# Shaping a minibinder for a YbaK-family domain

The target was a YbaK/aminoacyl-tRNA synthetase-associated domain-containing protein from Chloroflexota, possibly a single domain of it.

Target sequence: MNKAKFIEDTVKSTLESLAIEYEWIEVDPDFADTASFCKKYGFGMDKSGNTIILASKRGEKKYSACIVLGTDRLDVNKKVRDLMGVSRLSFANTDEIMYLTGMMVGGVTPFGLPNSLPIYIDATIMSKDYVILGGGSRSGKIKISPSALLNIRSAKVIEGLSMPTTS

Starting binder, 86 residues: MKEKEIKELREYLEYNFELFLKIYKASKNPKERKEQAKIFLERVEIYERRFEKLKKESGDDSKSKEAKKIEKLIKKIKAALKKLIK

Structure prediction before any mutation:
């Protein structure tokens, strides 16, 4: 079964249906994580975004997708918890990620997510001239203008979604 | 030409349905179960639209054994999910 090709084609179809200009970057799956990708392919971690799936641990089951730069860490314990209106969060596990997104761990992207999945975009991403995001699989990534994220109706730009690792 | 792509789509849908059943079976919260079924139905509809596109592009291949298999699978899954959401 060629899961990667199916996933990639779904992401590309989503981008094309939104009339988004993008560059597809072929990636060796062994180097799909952000740090390895940036080192091997010559991109900055401050230009690469991670899409992180969060899950509530108690009560009504809720999920969200949060997008932050590779140089930053997500404020899970306060900002995301408050945004989701839940008492406790965890990162979604591999099964939950595949179930919610139909995408591979390390390749999750906001393009092609269910309408019911809230998407929060860290505001620091919007200041970049481009951003590298997952392509759904471990075999590709997309290079786009950050403004392309505004084509996702369920997405909201959030001030302070992340905390920089250095200041 | 499209027969391989239709087979891959069917196999991927089967994998995701098995994953849905695993998560659904583990849940004891009625609201969680309905939400899980609603989310998975949205994903099945994405796959169905992709299948319909492949079918239009396939011509005679749209009558293939793989196309018939995936049509039956989609109908079965959607019926089950709609029942769970009610």
């Amino acid at each position: 079964m060629n899961k990667a090709k199916f996933i990639e084609d779904t992401v590309k179809s989503t981008l094309e249906s939104l009339a988004i200009e993008y560059e597809w970057i072929e990636v060796d799956p062994d180097f799909a994580d952000t740090a390895s990708f940036c080192k091997k392919y010559g991109f900055g971690m401050d230009k690469s975004g991670n899409t992180i799936i969060l899950a509530s641990k108690r009560g009504e089951k809720k999920y969200s997708a949060c997008i932050v730069l590779g140089t930053d860490r997500l404020d899970v314990n306060k900002k995301v918890r408050d945004l989701m209106g839940v008492s406790r969060l965890s990162f979604a596990n591999t099964d939950e990620i595949m179930y919610l997104t139909g995408m591979m761990v390390g390749g999750v992207t906001p393009f092609g997510l269910p309408n019911s999945l809230p998407i929060y975009i860290d505001a620091t991403i919007m200041s970049k001239d481009y951003v590298i995001l997952g392509g759904g699989s471990r075999s590709g990534k997309i290079k786009i203008s950050p403004s392309a994220l505004l084509n996702i109706r369920s997405a909201k730009v959030i001030e302070g979604l992340s905390m920089p690792t250095t200041s | 030409m499209k027969e391989k792509e239709i087979k891959e789509l069917r196999e991927y849908l089967e994998y995701n349905f098995e994953l849905f059943l695993k998560i659904y079976k583990a849940s004891k919260n009625p609201k969680e179960r309905k939400e899980q079924a609603k989310i998975f139905l949205e994903r099945v509809e994405i796959y169905e639209r992709r299948f319909e596109k492949l079918k239009k592009e396939s011509g005679d291949d749209s009558k293939s054994k793989e196309a018939k298999k995936i049509e039956k699978l989609i109908k079965k899954i959607k019926a089950a999910l709609k029942k769970l959401i009610k």

The site spanned the target's N-terminal helix, a helix running through D95, M98, Y99 and L100, a loop and strand from G59 to Y63, and a loop from G112 to L117. Names such as Y99 refer to the target, while binder residues are given by position. All structures and binding effects here were predicted by computer, and none was measured.

Each variant was made from, and compared with, the parent sequence, meaning the best design up to then. Where edits came together, their separate roles could only be inferred.

## The K61–Y63 patch and the N-terminal helix

The first variant changed E to L at position 35, in the binder's second helix. The model could not place the starting binder with confidence, so the glutamate had no reliable contacts. The result was a large predicted gain. Leucine lay against K61 and Y63, probably because a nonpolar side chain suited the lysine's hydrocarbon stem and the tyrosine ring. This variant became the parent sequence.

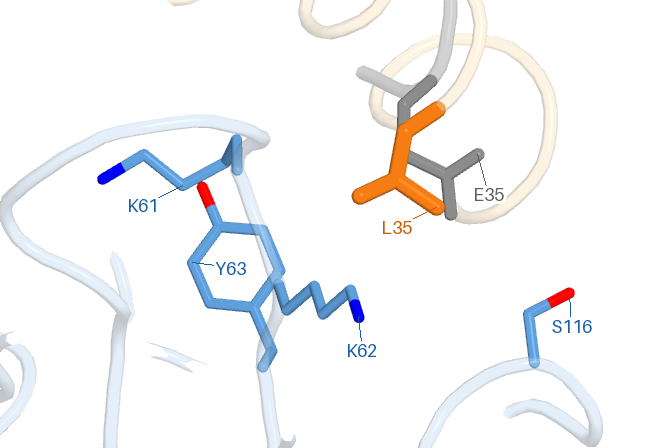
E to L at position 35 beside target K61, K62, Y63 and S116, with the old side chain gray, the new one orange and target residues blue. In every panel, a dashed line is a polar contact in that particular model; the text goes by what most predictions agree on, which may be fewer bonds.

Next came L to K at position 19, F to Y at 20, I to V at 39 and R to N at 50. In the first helix, the leucine had touched M98 and Y99, and the phenylalanine Y99. The isoleucine had met Y63, Y99, L100 and P114, and the arginine F6, D9 and T10. The variant was less likely to bind, by the model. Asparagine kept the arginine's partners and tyrosine added M98, but lysine only grazed D95 and valine lost Y63 and Y99. Thinner nonpolar packing was a plausible cause.

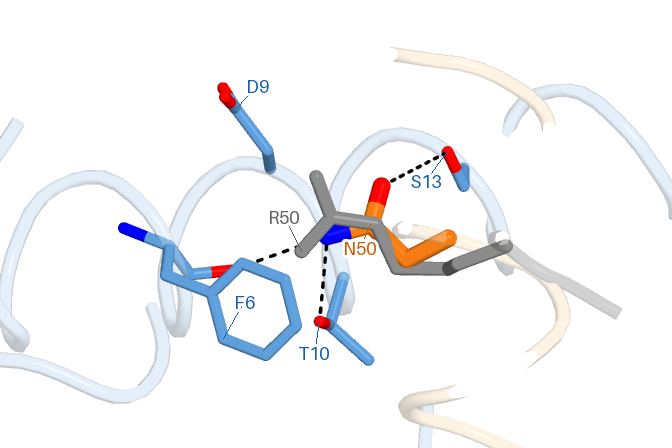
R to N at position 50, with target F6, D9, T10 and S13.

Another variant changed L to G at position 9, which had rested on F6, R to K at 49, which had no lasting partner, and K to E at 53, which had brushed E16. A predicted gain followed, and all three edits entered the parent sequence. The new lysine hydrogen-bonded to S17 and the glutamate to S13, perhaps outweighing the packing that glycine gave up.

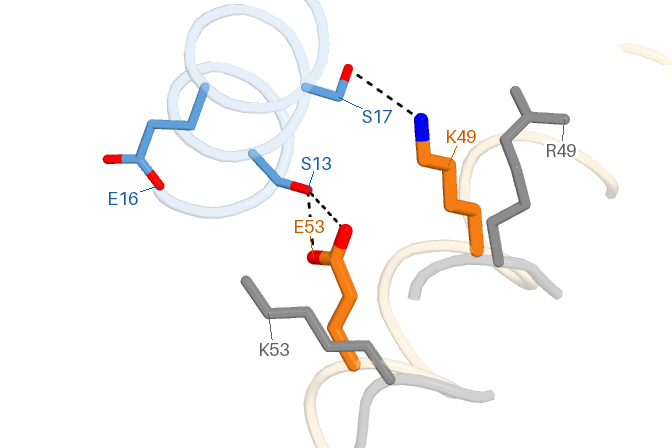
K to E at position 53 and R to K at 49, with target S13, E16 and S17.

The edits Q to F at position 36, I to V at 46 and E to A at 53 replaced a glutamine against Y99, an isoleucine loosely near T10 and G112–P114, and the partner of S13. The model predicted a loss. Phenylalanine spread across K61, Y63 and Y99, but valine reached less far and alanine could not bond to S13, which may have cancelled any benefit.

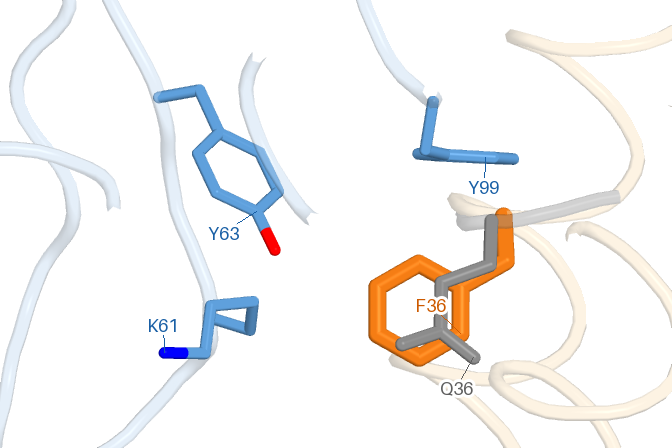
Q to F at position 36, with target K61, Y63 and Y99.

Position 46 was revisited as I to A, alongside E to D at position 5 and K to E at 38. The old glutamate had sat near the like-charged D9, and the lysine had skimmed S116. This brought a large predicted loss. None of the new residues held a contact, and positions 39, 42 and 43 lost packing on P114, S116 and L100, respectively. Minor contacts may have been supporting their neighbors.

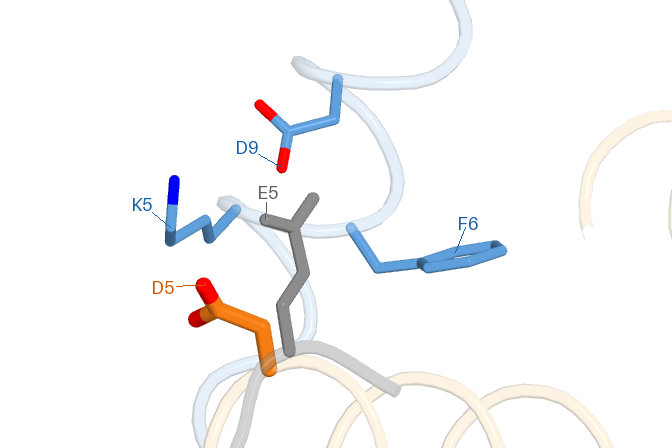
E to D at position 5, with target K5, F6 and D9.

A single edit, L to I at position 54, altered a residue just within reach of F6. Predicted binding was essentially unchanged. Isoleucine made no stable contact, suggesting that this light touch mattered little.

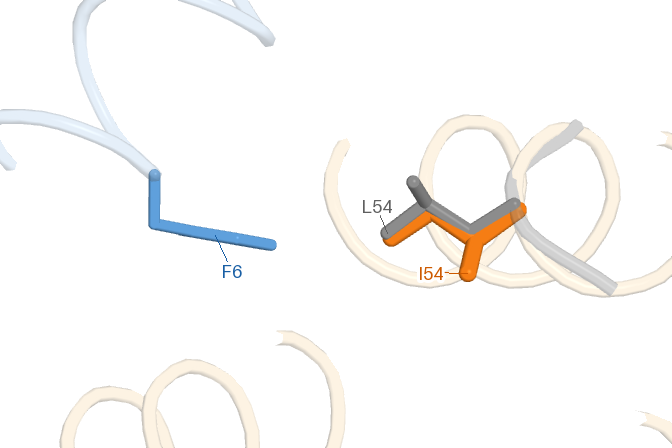
L to I at position 54, with target F6.

## The loops around G102 and S116

The next variant combined Y to H at position 12, E to R at 42 and E to Q at 53. The tyrosine had packed on K3, F6, I7 and G102 and bonded to the G102 backbone. The glutamate at 42 had lain along P114–S116, hydrogen-bonding to N115 and S116, while that at 53 bonded to S13. By the model, the variant was much less likely to bind. Histidine lost F6, arginine retained only P114, and glutamine kept its bond. Backbone NH groups suit a carboxylate better than an arginine, so a mismatch at that loop may have contributed.

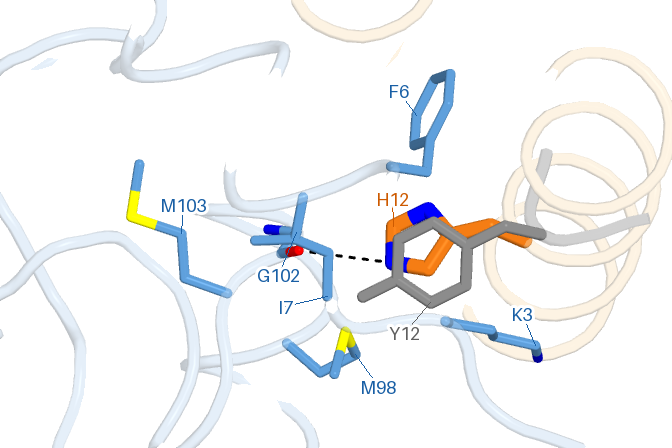
Y to H at position 12, with target K3, F6, I7, M98, G102 and M103.

Four edits followed: E to Q at position 8, G to A at 9, E to I at 32 and E to N at 42. The first two positions had lightly touched the target's N-terminus and F6, the third had leaned on K61, and the last had held the S116 loop. The predicted loss was large. No reliable binding arrangement emerged, leaving no contacts to explain it.

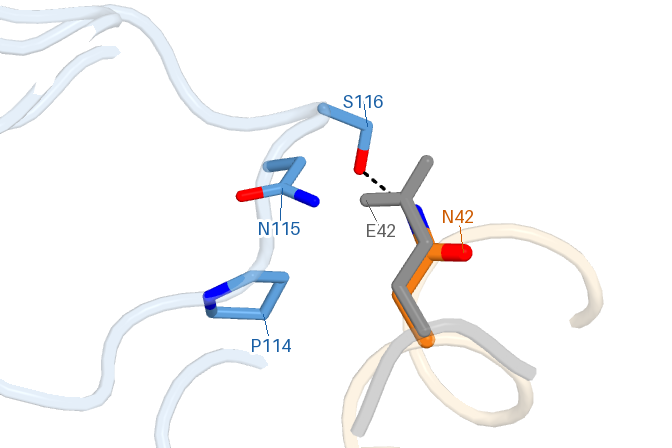
E to N at position 42, with target P114, N115 and S116.

Then came Q to H at position 36, against Y99, K to F at 38, at the edge of S116, and F to L at 51, against F6. The prediction stayed about level. Histidine added Y63 packing and a hydrogen bond to Y99, and phenylalanine settled on S116, but leucine let go of F6. These changes may have balanced, and the parent sequence stood.

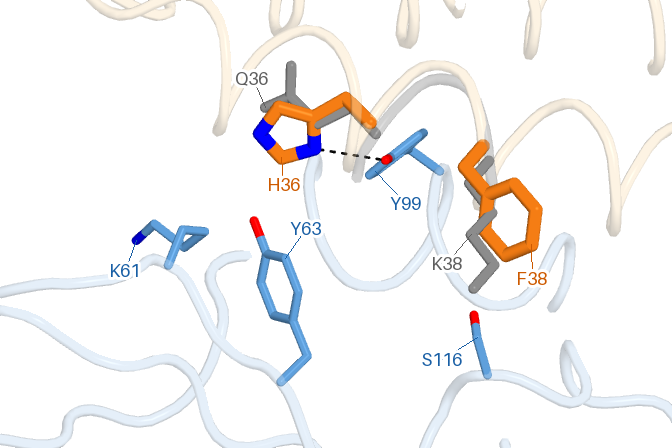
Q to H at position 36 and K to F at 38, with target K61, Y63, Y99 and S116.

## The face around Y99 and L100

One variant changed E to D at position 8, I to H at 23 and E to S at 32. The old residues had, respectively, grazed N2 and K3, packed on D95 and Y99, and rested on K61. It was more likely to bind, by the model, and became the parent sequence. Aspartate sat against N2, histidine kept both partners, and serine added a hydrogen bond to the K61 backbone. Short polar side chains apparently suited these edges.

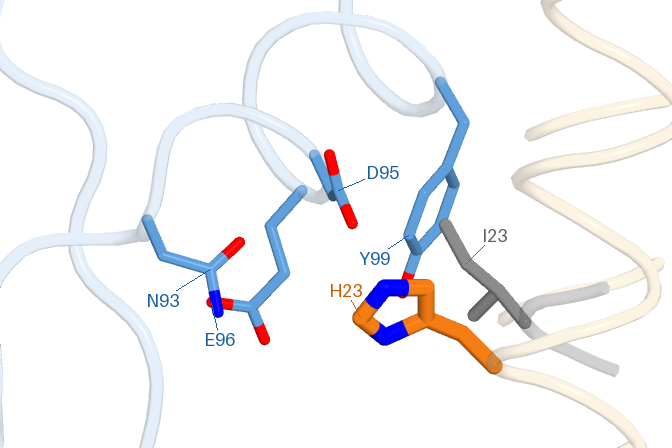
I to H at position 23, with target N93, D95, E96 and Y99.

The following edits were N to L at position 29, Q to H at 36 and R to N at 43. The loop asparagine had brushed G59 and E60, the glutamine now bonded to Y63, and the arginine had stretched over M98–G102 and P114. There was no clear predicted change. Leucine packed on G59 and E60, and histidine bonded to both Y63 and Y99. Asparagine at 43 still hydrogen-bonded to the target backbone, which may explain why it was tolerated.

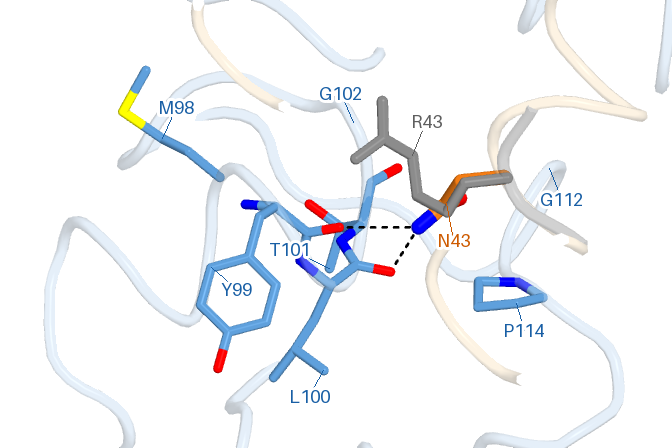
R to N at position 43, with target M98, Y99, L100, T101, G102, G112 and P114.

Y to A at position 15 removed a ring that had lain on M98. Predicted binding held roughly steady. Alanine touched nothing consistently, so that ring appeared dispensable.

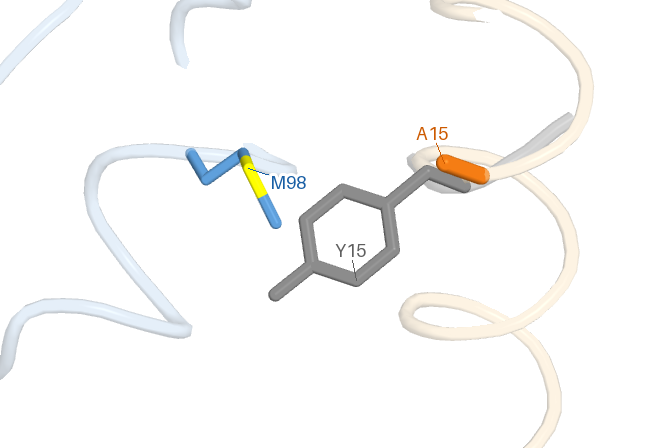
Y to A at position 15, with target M98.

Another variant joined N to L at position 16, L to E at 21, I to L at 39 and I to F at 70. The asparagine had hovered near M98, Y99 and G102, and the isoleucine at 39 had packed on Y63, L100 and P114. The other two lacked regular partners. The outcome was a predicted gain, and all four edits were carried forward. Leucine at 16 packed on M98, leucine at 39 traded P114 for S116 and L117, and phenylalanine reached F6 from the third helix. The glutamate stayed out of contact. Fuller nonpolar coverage was the likely benefit.

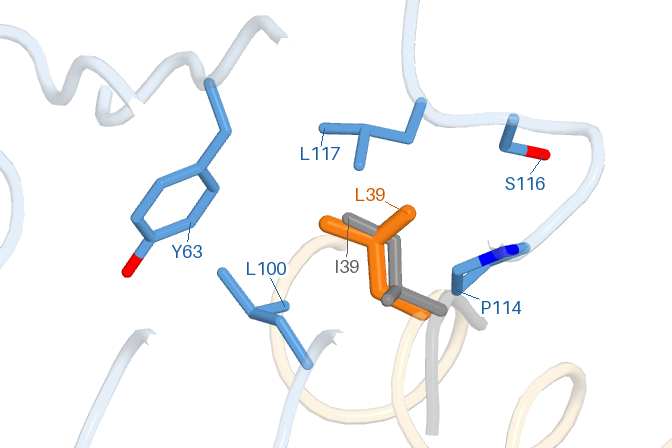
I to L at position 39, with target Y63, L100, P114, S116 and L117.

That leucine was then edited, L to N at position 39, together with K to M at 31 and K to M at 38, where the lysines had met E60 and skimmed S116. The model judged binding less likely. Methionine kept E60 at 31 but found no partner at 38. Asparagine retained L100 and bonded to S116, yet lost Y63 and L117, probably a poor exchange in a largely nonpolar pocket.

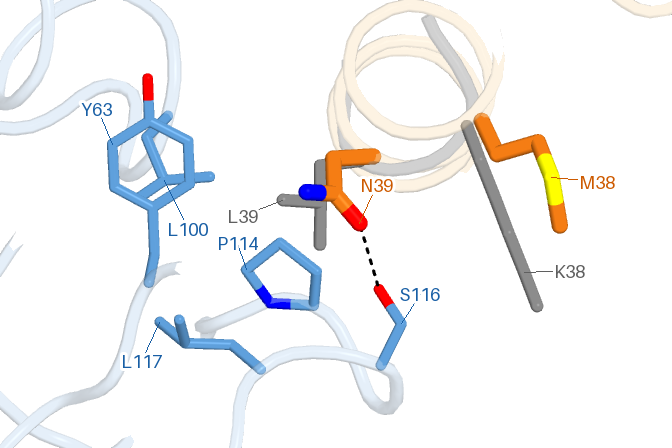
L to N at position 39 and K to M at 38, with target Y63, L100, P114, S116 and L117.

A further variant changed E to N at position 5, L to Q at 19, F to W at 20 and S to N at 32. These had touched, in order, K5 and F6; D95, M98 and Y99; Y99; and K61. A predicted loss resulted. Positions 20 and 32 kept their partners, but position 5 loosened, and positions 19, 22 and 23 lost contacts with D95. As with lysine earlier, a polar residue at 19 may have fitted this face poorly.

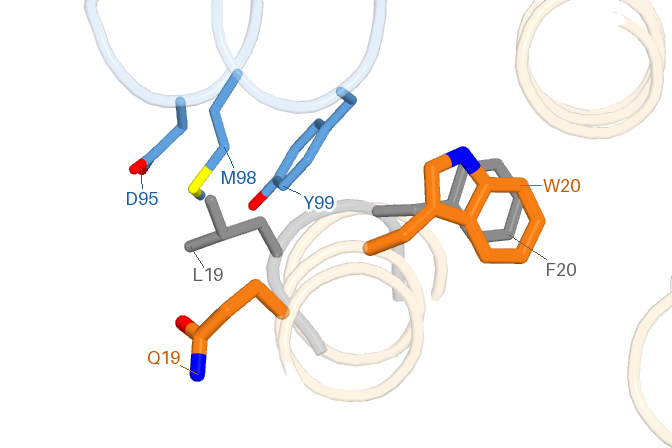
L to Q at position 19 and F to W at 20, with target D95, M98 and Y99.

Q to H at position 36 was also tried with F to M at 40 and E to G at 42, replacing residues that had engaged Y63, Y99 and the S116 loop, respectively. The variant was about as likely to bind as the parent sequence, by the model, and was not kept. Histidine packed on Y63 and bonded to Y99, methionine only brushed Y99, and glycine gave up the loop's hydrogen bonds. Those bonds were thus not essential here, and losing them alone might not explain the earlier results at 42.

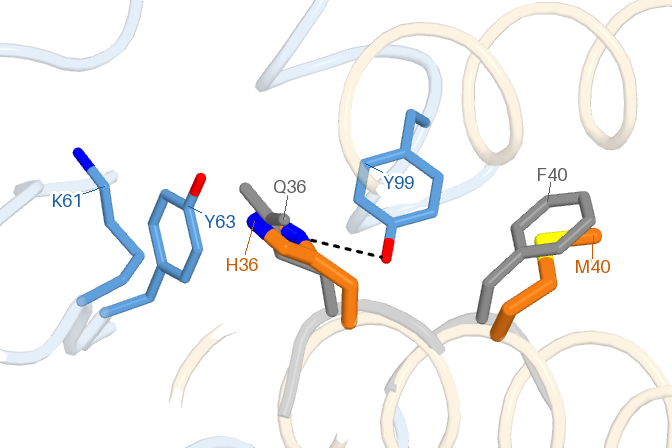
Q to H at position 36 and F to M at 40, with target K61, Y63 and Y99.

## The whole interface

The best design was the variant that introduced leucine at 16 and 39, glutamate at 21 and phenylalanine at 70. It had a confidently modelled interface and a large predicted gain over the start.

Final sequence: MKEKEIKDGREYLEYLFELFEKHYKASKNPKSRKLQAKLFLERVEIYEKRFEELKKESGDDSKSKEAKKFEKLIKKIKAALKKLIK

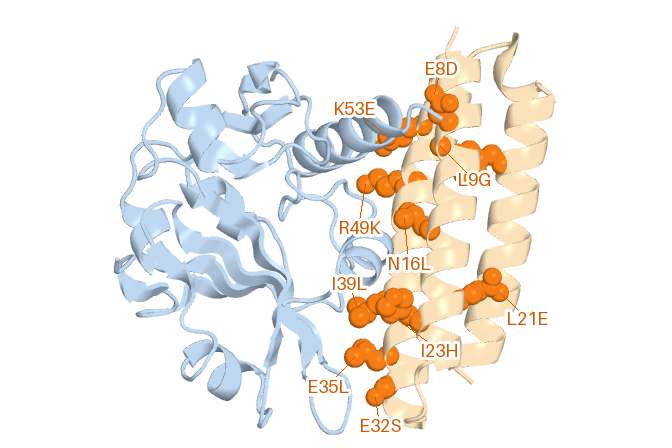
The final complex, with the target pale blue, the binder pale orange and side chains that differ from the start as orange spheres.

The predictions favored nonpolar side chains at binder positions 16, 19 and 39, covering M98, Y99, L100 and Y63, with aromatic rings at 12, 20, 47 and 70 against the N-terminal helix, G102 and Y99. Leucine at 35 gave the only gain traceable to one edit, although it was not among the final contacts.

Around this core, the predictions favored polar partners: lysine at 22 and histidine at 23 for D95, serine at 32 for the K61 backbone, glutamine or histidine at 36 for Y63, arginine or asparagine at 43 for the backbone around L100, arginine at 50 for D9, and glutamate at 53 for S13. Positions 15 and 54 tolerated the edits tried. The choices to avoid, each seen only alongside other edits, were polar residues at 19 or 39, smaller ones at 39 or 46, and arginine or asparagine at 42.